# Designing a minibinder for a Megasphaera glycosyltransferase

Our starting design is a 91-residue minibinder, modelled with a loop running alongside one of the target's strands and a helix lying across a largely nonpolar surface. The target is a glycosyltransferase family 2 protein from Megasphaera, possibly just one domain of it.

Target sequence: MNSIELSVITPAYNAGKTIGCCLDSLLQSVQQAPVESICVDDGSKDDTWDILQSYSKKYDCLRVFHKENGGVGSARSLGLSQANGNYVA

Starting binder: GKKLGIAFGHKDDKEVEKFYKGEIDYEEAGSYLAEFNEKDVDKLLKKIEKKVKKEIKDKKKAKKIVKVLNDMIDFFKKHPEIADFIYYSAN

Co-folded model of the target and the binder:
Amino acid sequence: MNSIELSVITPAYNAGKTIGCCLDSLLQSVQQAPVESICVDDGSKDDTWDILQSYSKKYDCLRVFHKENGGVGSARSLGLSQANGNYVA
Amino acid sequence: GKKLGIAFGHKDDKEVEKFYKGEIDYEEAGSYLAEFNEKDVDKLLKKIEKKVKKEIKDKKKAKKIVKVLNDMIDFFKKHPEIADFIYYSAN
């Protein structure tokens, strides 16, 4: 993606049962748009990080990050620091 | 109660920065919060569409971005139990 207008920032914590369904719905339109999806795993104890890594291998528009648990604010801050878009959501 | 919330804005906007640093909430950041009902979610979708079209001058790009945001909101509207979980972790 050479021109990113929007970075969609999604913190995730112990979302292993839901994050795949979420990404299946979202990434189809993301990959056709000037959008990147950024997911930040906030130190999940289930398979959330493994699922995120799997999806990032399939979708170039998805970037994933992993950190020690610090709460939603710390995960949001990391996502913002990594965002390439002019706009964030 | 828990709500569906979206904060859309320019990365360099001071209020957007404050929101992502946890210094202000969704209302102060110029975003919209919706209860999980059709009427309230529809208001959120219309507000977001208006903001995107105002900010993104390339109409083709704006349309695609609106599509992404609509798909995201539609997913969480249909799956409030998932939104509750992801929303809680994100906010």
């Amino acid at each position: 993606m050479n021109s990113i207008e929007l970075s969609v920032i999604t913190p995730a914590y112990n979302a292993g049962k839901t994050i795949g369904c979420c990404l299946d719905s979202l990434l189809q339109s993301v990959q056709q748009a000037p959008v990147e999806s950024i997911c930040v795993d906030d130190g999940s104890k289930d398979d959330t990080w493994d699922i995120l890594q799997s999806y990032s291998k399939k979708y170039d528009c998805l970037r994933v990050f992993h950190k020690e648990n610090g709460g939603v604010g710390s995960a949001r801050s990391l996502g913002l620091s990594q965002a390439n878009g002019n706009y964030v959501a | 109660g828990k709500k569906l919330g979206i904060a859309f804005g320019h990365k360099d906007d001071k209020e957007v920065e404050k929101f992502y640093k946890g210094e202000i909430d969704y209302e102060e950041a110029g975003s919209y919060l919706a209860e999980f009902n059709e009427k309230d979610v529809d208001k959120l979708l219309k507000k977001i569409e208006k903001k995107v079209k105002k900010e993104i001058k390339d109409k083709k790009k704006a349309k695609k971005i609106v599509k992404v945001l609509n798909d995201m909101i539609d997913f969480f509207k249909k799956h409030p139990e998932i939104a509750d979980f992801i929303y809680y972790s994100a906010n």

All structures and binding changes here come from computation, and none has been confirmed by measurement.

In the binder's loop, G9 and K11 make backbone hydrogen bonds with target V88 and N86, while F8 rests against target L6 and Y87. Binder helix 1 places F19 and Y20 by target R76. Helix 3 presents I65, V68, L69, M72 and F75 to a surface that includes target L6, C22, L26, V30 and P34, and helix 4 reaches target T18 and C22.

Each step changes the binder and is compared with the parent, the best design up to that point. Both chains have a Y87, so watch which one is meant.

## Step 1: F19->R and V68->G

Is binding to the target enhanced by F19->R with V68->G?

Prediction: No, greatly diminished.

In the parent, binder F19 lies against target R76, and V68 nestles among target S29, V30 and V35. The variant cannot be placed reliably, so we have no new contacts to read. Arginine could repel R76, while glycine removes a nonpolar side chain and tends to loosen a helix. Either might be responsible, and we keep the parent.

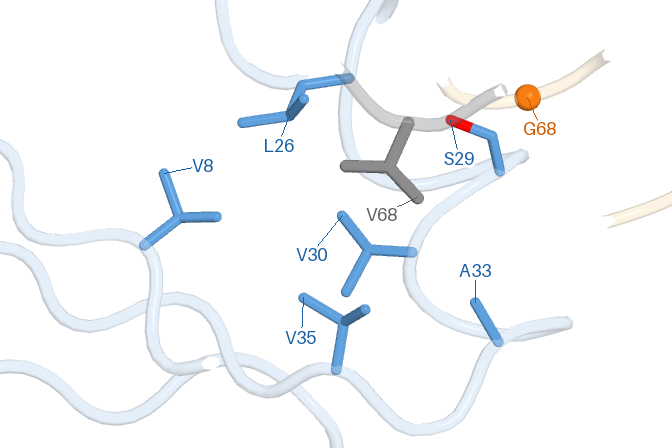
V68->G laid onto the parent's pose near target S29, V30 and V35, with the old side chain gray, the new one orange and target residues blue. Each close-up shows one of several predicted models, with close polar atoms joined by dashes; some don't hold up in repeat predictions, and the text doesn't count them.

## Step 2: F8->L, I56->T and F85->H

Which better describes the F8->L, I56->T, F85->H variant: a stronger binder than the parent, or a weaker one?

Prediction: A weaker one.

Binder F8 sits firmly against target L6 and Y87, whereas leucine only grazes L6 and V88. T56 trades target Y87 for E5, and H85 loses the phenylalanine's faint contacts around target A15. Less nonpolar cover over target Y87 is a plausible cause, though we cannot separate the changes. The parent stays.

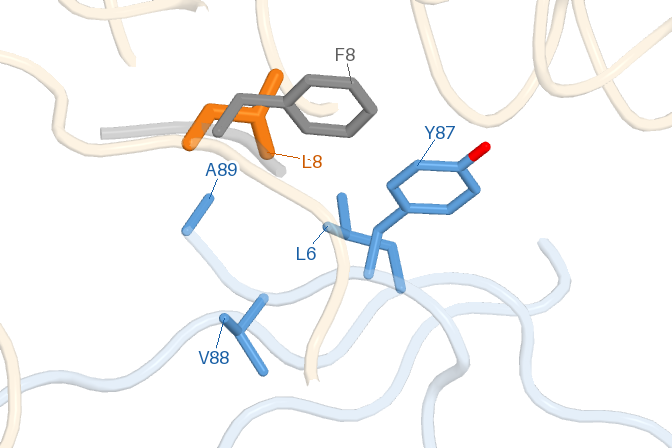
F8->L beside target L6, Y87, V88 and A89.

## Step 3: D71->L and N91->Q

Do D71->L and N91->Q together improve or worsen binding?

Prediction: Neither; the pair looks neutral.

Binder D71 hydrogen-bonds to target S29. Leucine cannot, and merely brushes target S25 and S29. Binder position 91 has no lasting contact with either side chain. The hydrogen bond seems dispensable, perhaps because water can serve the serine equally well. Neither change is kept.

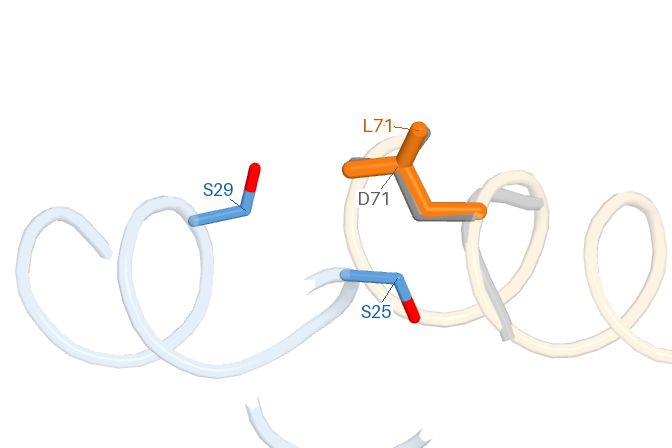
D71->L beside target S25 and S29.

## Step 4: F19->L, I65->N and F76->Y

Does combining F19->L, I65->N and F76->Y enhance binding?

Prediction: No, it diminishes it.

All three binder positions lose their partners: 19 leaves target R76, 65 leaves target E5, L6 and P34, and 76 leaves target C22. The binder also settles into a different pose. Asparagine and tyrosine bring polar groups to sites that had nonpolar side chains, which may be costly, but no single change can be blamed. We stay with the parent.

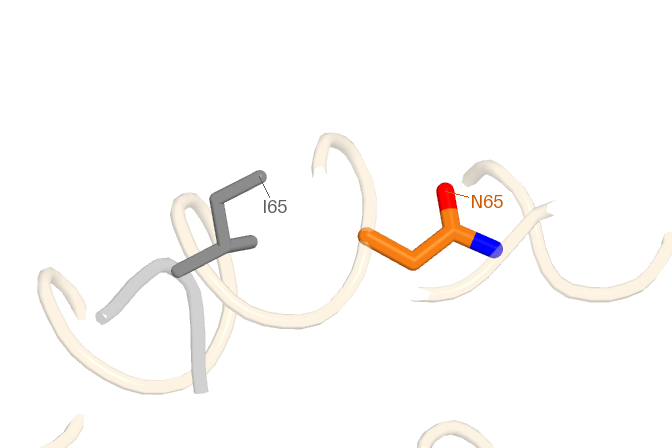
I65->N, with the parent laid onto the new pose and no target residue near enough to draw.

## Step 5: H10->M and Y20->W

Is the H10->M, Y20->W variant a stronger binder than the parent, or a weaker one?

Prediction: A weaker one.

Binder H10 leans on target N86 and Y87, but methionine finds no steady partner. Binder Y20 contacts target I9, R76, L80, V88 and A89, and hydrogen-bonds to the A89 backbone. Tryptophan retains only R76, V88 and A89, without that bond. The binder moves, and its G9 unpairs from target V88. The larger ring may fit poorly, although M10 could also contribute. Both are discarded.

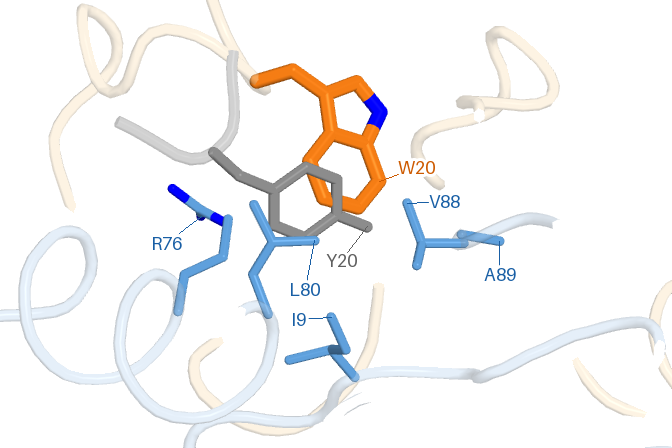
Y20->W among target I9, R76, L80, V88 and A89.

## Step 6: I6->Q and K11->L

Can you tell me whether I6->Q with K11->L improves or worsens binding?

Prediction: It worsens it considerably.

Binder K11 hydrogen-bonds to the backbones of target A83 and N86 and lies against V88; L11 does none of this. In a rearranged complex, binder Q6 pairs with the target V88 backbone and G9 no longer does, whereas the original I6 only skimmed target A89. The loop appears to have slipped along the strand, through either change or both. The parent stands.

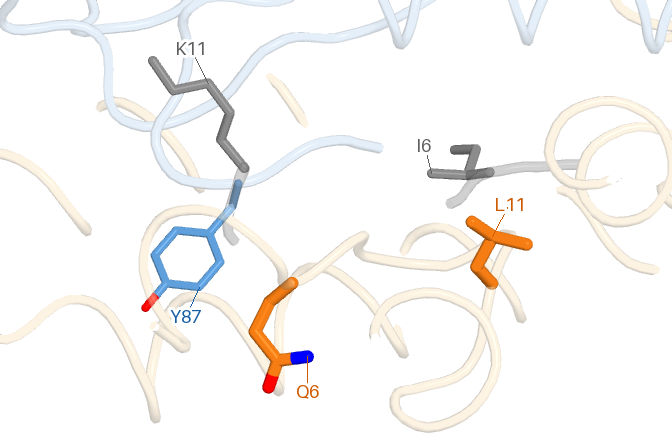
K11->L and I6->Q with target Y87, the parent laid onto the new pose.

## Step 7: Y20->D

Is binding enhanced by Y20->D?

Prediction: No, diminished.

Binder D20 forms a salt bridge with target R76, makes a backbone hydrogen bond to S77 and still touches L80. But the tyrosine's contacts with target I9, V88 and A89 are gone. This lone change suggests that a charge pair cannot replace a ring reaching into the nonpolar site. Together with step 5, it points to tyrosine's particular shape and hydroxyl, so Y20 remains.

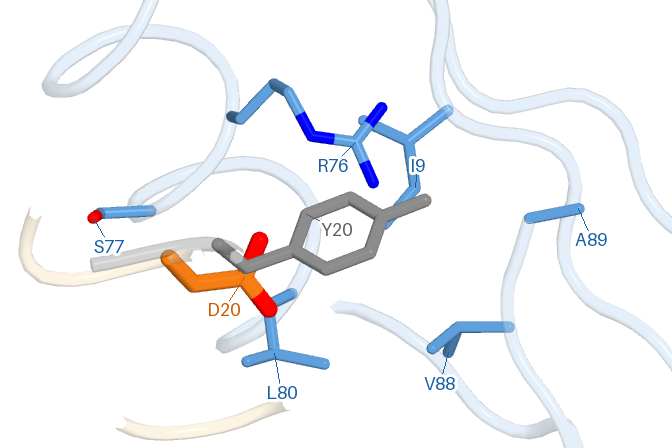
Y20->D among target I9, R76, S77, L80, V88 and A89.

## Step 8: I56->M and F85->W

Which describes the I56->M, F85->W variant: stronger than the parent, or weaker?

Prediction: Neither; it binds equivalently.

Binder M56 keeps the contact with target Y87 and adds E5, while W85 settles against target T18. Meanwhile, binder K61 loses its salt bridge to target E5. The gains and losses may cancel, and the larger side chains are not adopted.

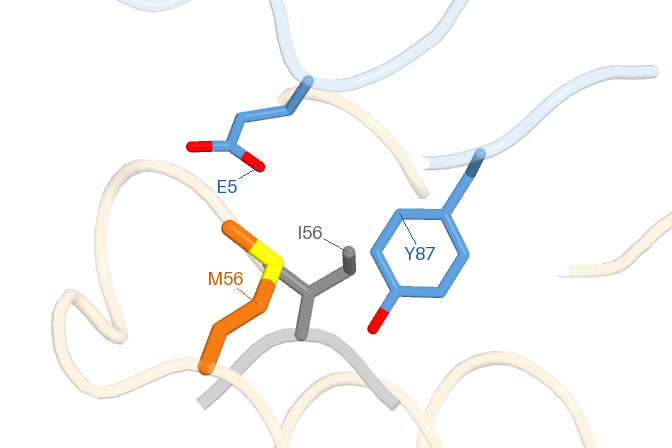
I56->M beside target E5 and Y87.

## Step 9: K14->E

Does K14->E improve or worsen binding?

Prediction: It improves it.

Neither lysine nor glutamate at this position in binder helix 1 makes a steady target contact. Elsewhere, binder K11 closes against target N86 and binder Y87 meets target P11, but both also happened in the neutral step 3. The contacts therefore do not explain the result. Glutamate might stabilize the start of the helix or improve the charge balance. This variant becomes the parent.

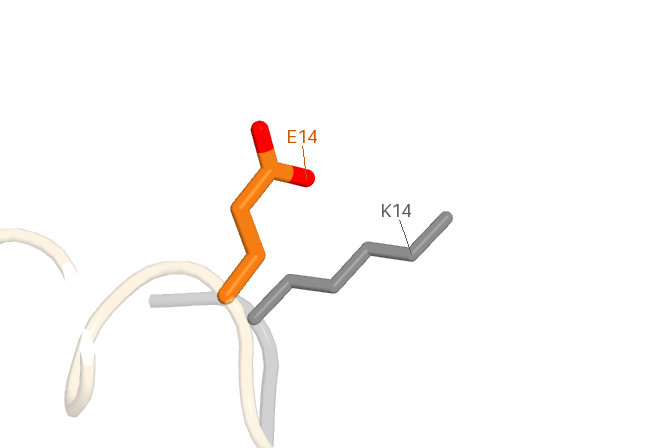
K14->E, with no target residue near enough to draw.

## Step 10: G9->P, Y26->F and K64->A

Is binding enhanced by G9->P, Y26->F and K64->A together?

Prediction: No, diminished.

Binder P9 preserves a backbone bond with target V88 and adds side-chain contact, but nearby K11 draws away from target G85 and N86. F26 loses the tyrosine's light touch on target R76. A64 still meets target A33, but gives up the lysine's reach to P34 and the Q32 backbone. Several small losses may add up, and the parent is retained.

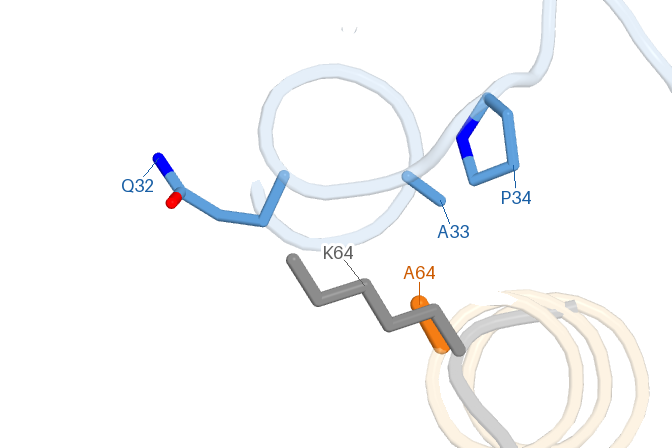
K64->A beside target Q32, A33 and P34.

## Step 11: L69->H

Would you call the L69->H variant a stronger binder than the parent, or a weaker one?

Prediction: A much weaker one.

Binder L69 meets target L6, leucine against leucine. Histidine holds no steady contact, and the binder is displaced, with F75 now lying by target E5 and L6. Because this change comes alone, the loss belongs to position 69. A polar ring is probably ill suited to this greasy spot, so leucine stays.

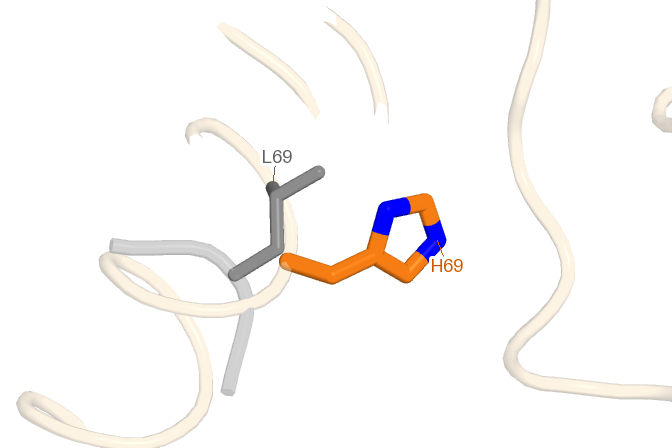
L69->H, with the parent laid onto the new pose and no target residue near enough to draw.

## Step 12: Y87->I

Can you tell me whether Y87->I in the binder improves or worsens binding?

Prediction: It worsens it.

The binder's tyrosine rests against target P11, and isoleucine makes no lasting contact. Binder K11 also loosens from target N86. Aromatic rings stack well on proline, and a shorter, branched side chain probably lacks the reach and the flat face. We keep the tyrosine.

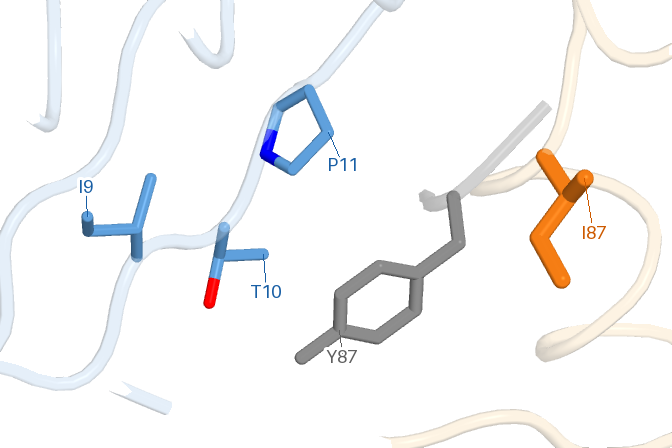
Binder Y87->I near target I9, T10 and P11.

## Step 13: A7->I and F19->W

Does A7->I with F19->W enhance binding?

Prediction: Yes, it enhances it.

Binder A7 only grazes target V88 and A89, whereas isoleucine makes solid contact with A89. W19 lies against target R76, as phenylalanine did, and either ring suits arginine's flat, charged group. Binder Y20 loses its packing against target A89. Extra nonpolar contact from I7 is a reasonable explanation, but we cannot divide the credit. Both changes enter the new parent.

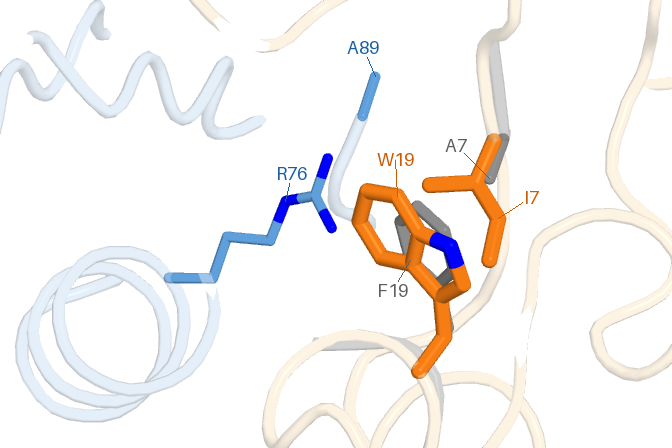
A7->I and F19->W with target R76 and A89.

## Step 14: I82->L

Is the I82->L variant a stronger binder than the parent, or a weaker one?

Prediction: A weaker one.

Both side chains at binder position 82 touch target T18, so the contacts offer no explanation. These isomers branch at different carbons, and that may matter to the local fit or to the seating of helix 4. Isoleucine stays.

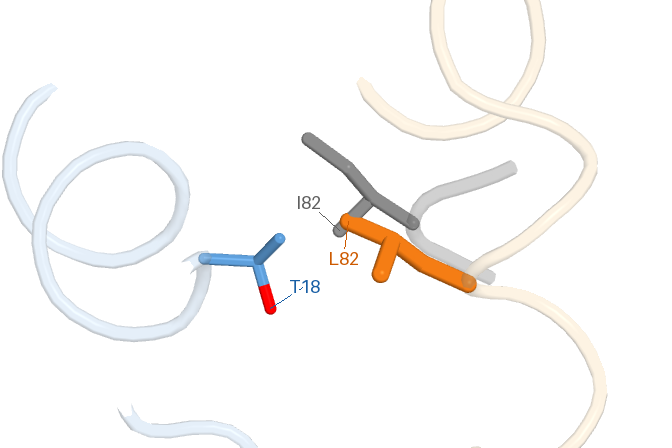
I82->L beside target T18.

## Step 15: W19->F, F85->I and I86->L

Do W19->F, F85->I and I86->L together improve or worsen binding?

Prediction: They improve it greatly.

Binder position 19 returns to phenylalanine, still against target R76. I85 sits against target A15, which F85 only brushed, and L86 keeps the contacts with target I19 and C22. Elsewhere, binder M72 gains target V8, F76 gains C22 and Y20 regains A89. A better-fitting helix 4 may let the whole face settle closer, though no change is tested alone. All three are carried forward.

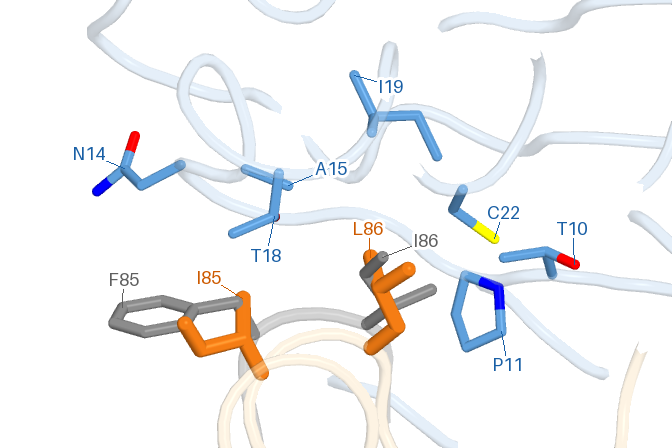
I86->L and F85->I near target T10, P11, N14, A15, T18, I19 and C22.

## Step 16: F8->E

Is binding enhanced by F8->E?

Prediction: No, sharply diminished.

Binder F8 covers target L6 and Y87. Glutamate abandons both and only skims target V88 and A89, while binder Y20 loses contacts with target S77 and A89. A charged group probably pays dearly near this nonpolar patch. Leucine also failed to hold these contacts in step 2, which suggests that the ring itself matters. F8 is retained.

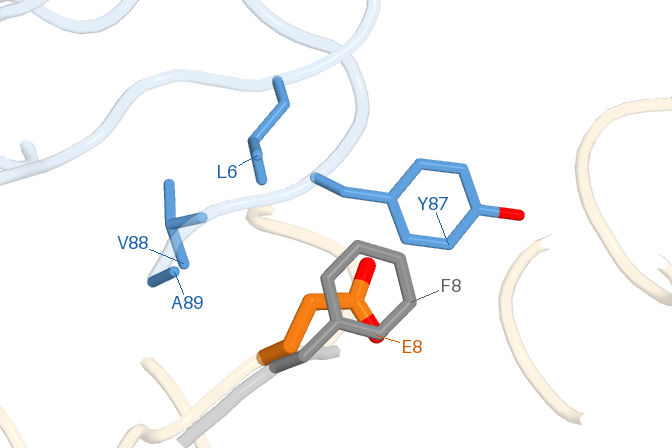
F8->E beside target L6, Y87, V88 and A89.

## Step 17: M72->L and I85->L

Which better describes the M72->L, I85->L variant: stronger than the parent, or weaker?

Prediction: Neither; it binds about equally.

Binder L72 keeps target L26 but no longer reaches V8. L85 leaves target A15 and lightly touches T18. These conservative, nonpolar swaps seem tolerated despite the lost contacts, and the parent stays.

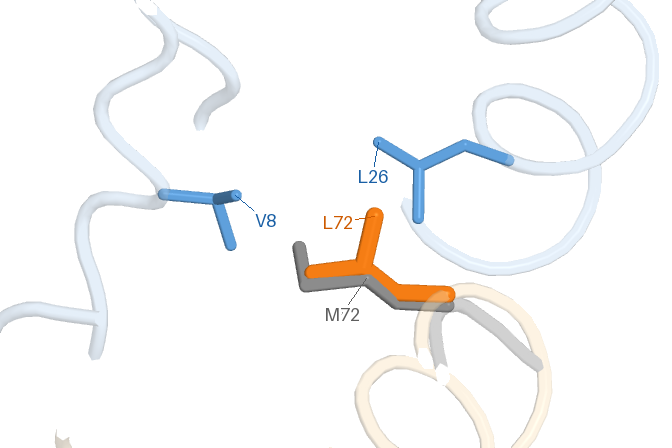
M72->L beside target V8 and L26.

## What does this target want from a binder?

The best design comes from step 15. It carries A7->I, K14->E, F85->I and I86->L, has a confidently modelled interface, and is predicted to bind far better than the start.

Final binder: GKKLGIIFGHKDDEEVEKFYKGEIDYEEAGSYLAEFNEKDVDKLLKKIEKKVKKEIKDKKKAKKIVKVLNDMIDFFKKHPEIADILYYSAN

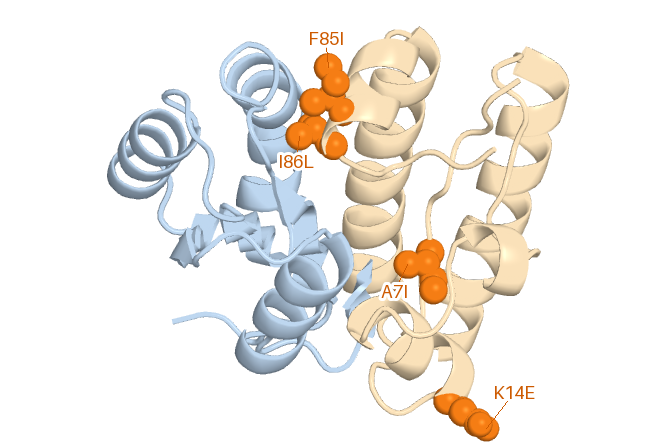
The final complex, with the target pale blue, the binder pale orange and side chains that differ from the start as orange spheres.

The predictions favor a binder loop paired through G9 and K11 with the backbone of target V88 and N86, supported by aromatic side chains. Binder F8 covers target L6 and Y87, Y20 fills the site by target I9, L80 and V88, and binder Y87 meets target P11. A ring at binder position 19 appears to suit target R76.

Along the binder's helices, they favor nonpolar side chains, most clearly L69 against target L6 and I82 against T18. Binder I65, V68, I85 and L86 fit this pattern, though they were changed only in combinations, as was I7 in the loop. Glutamate is preferred at binder position 14 for reasons the contacts leave open, while positions 71 and 72 look more forgiving.

The predictions argue against charged or polar replacements at binder positions 8, 20 and 69, even when a salt bridge is on offer, and against removing the ring at binder position 87. Above all, they favor preserving the loop's alignment with the target strand and the close nonpolar fit around it.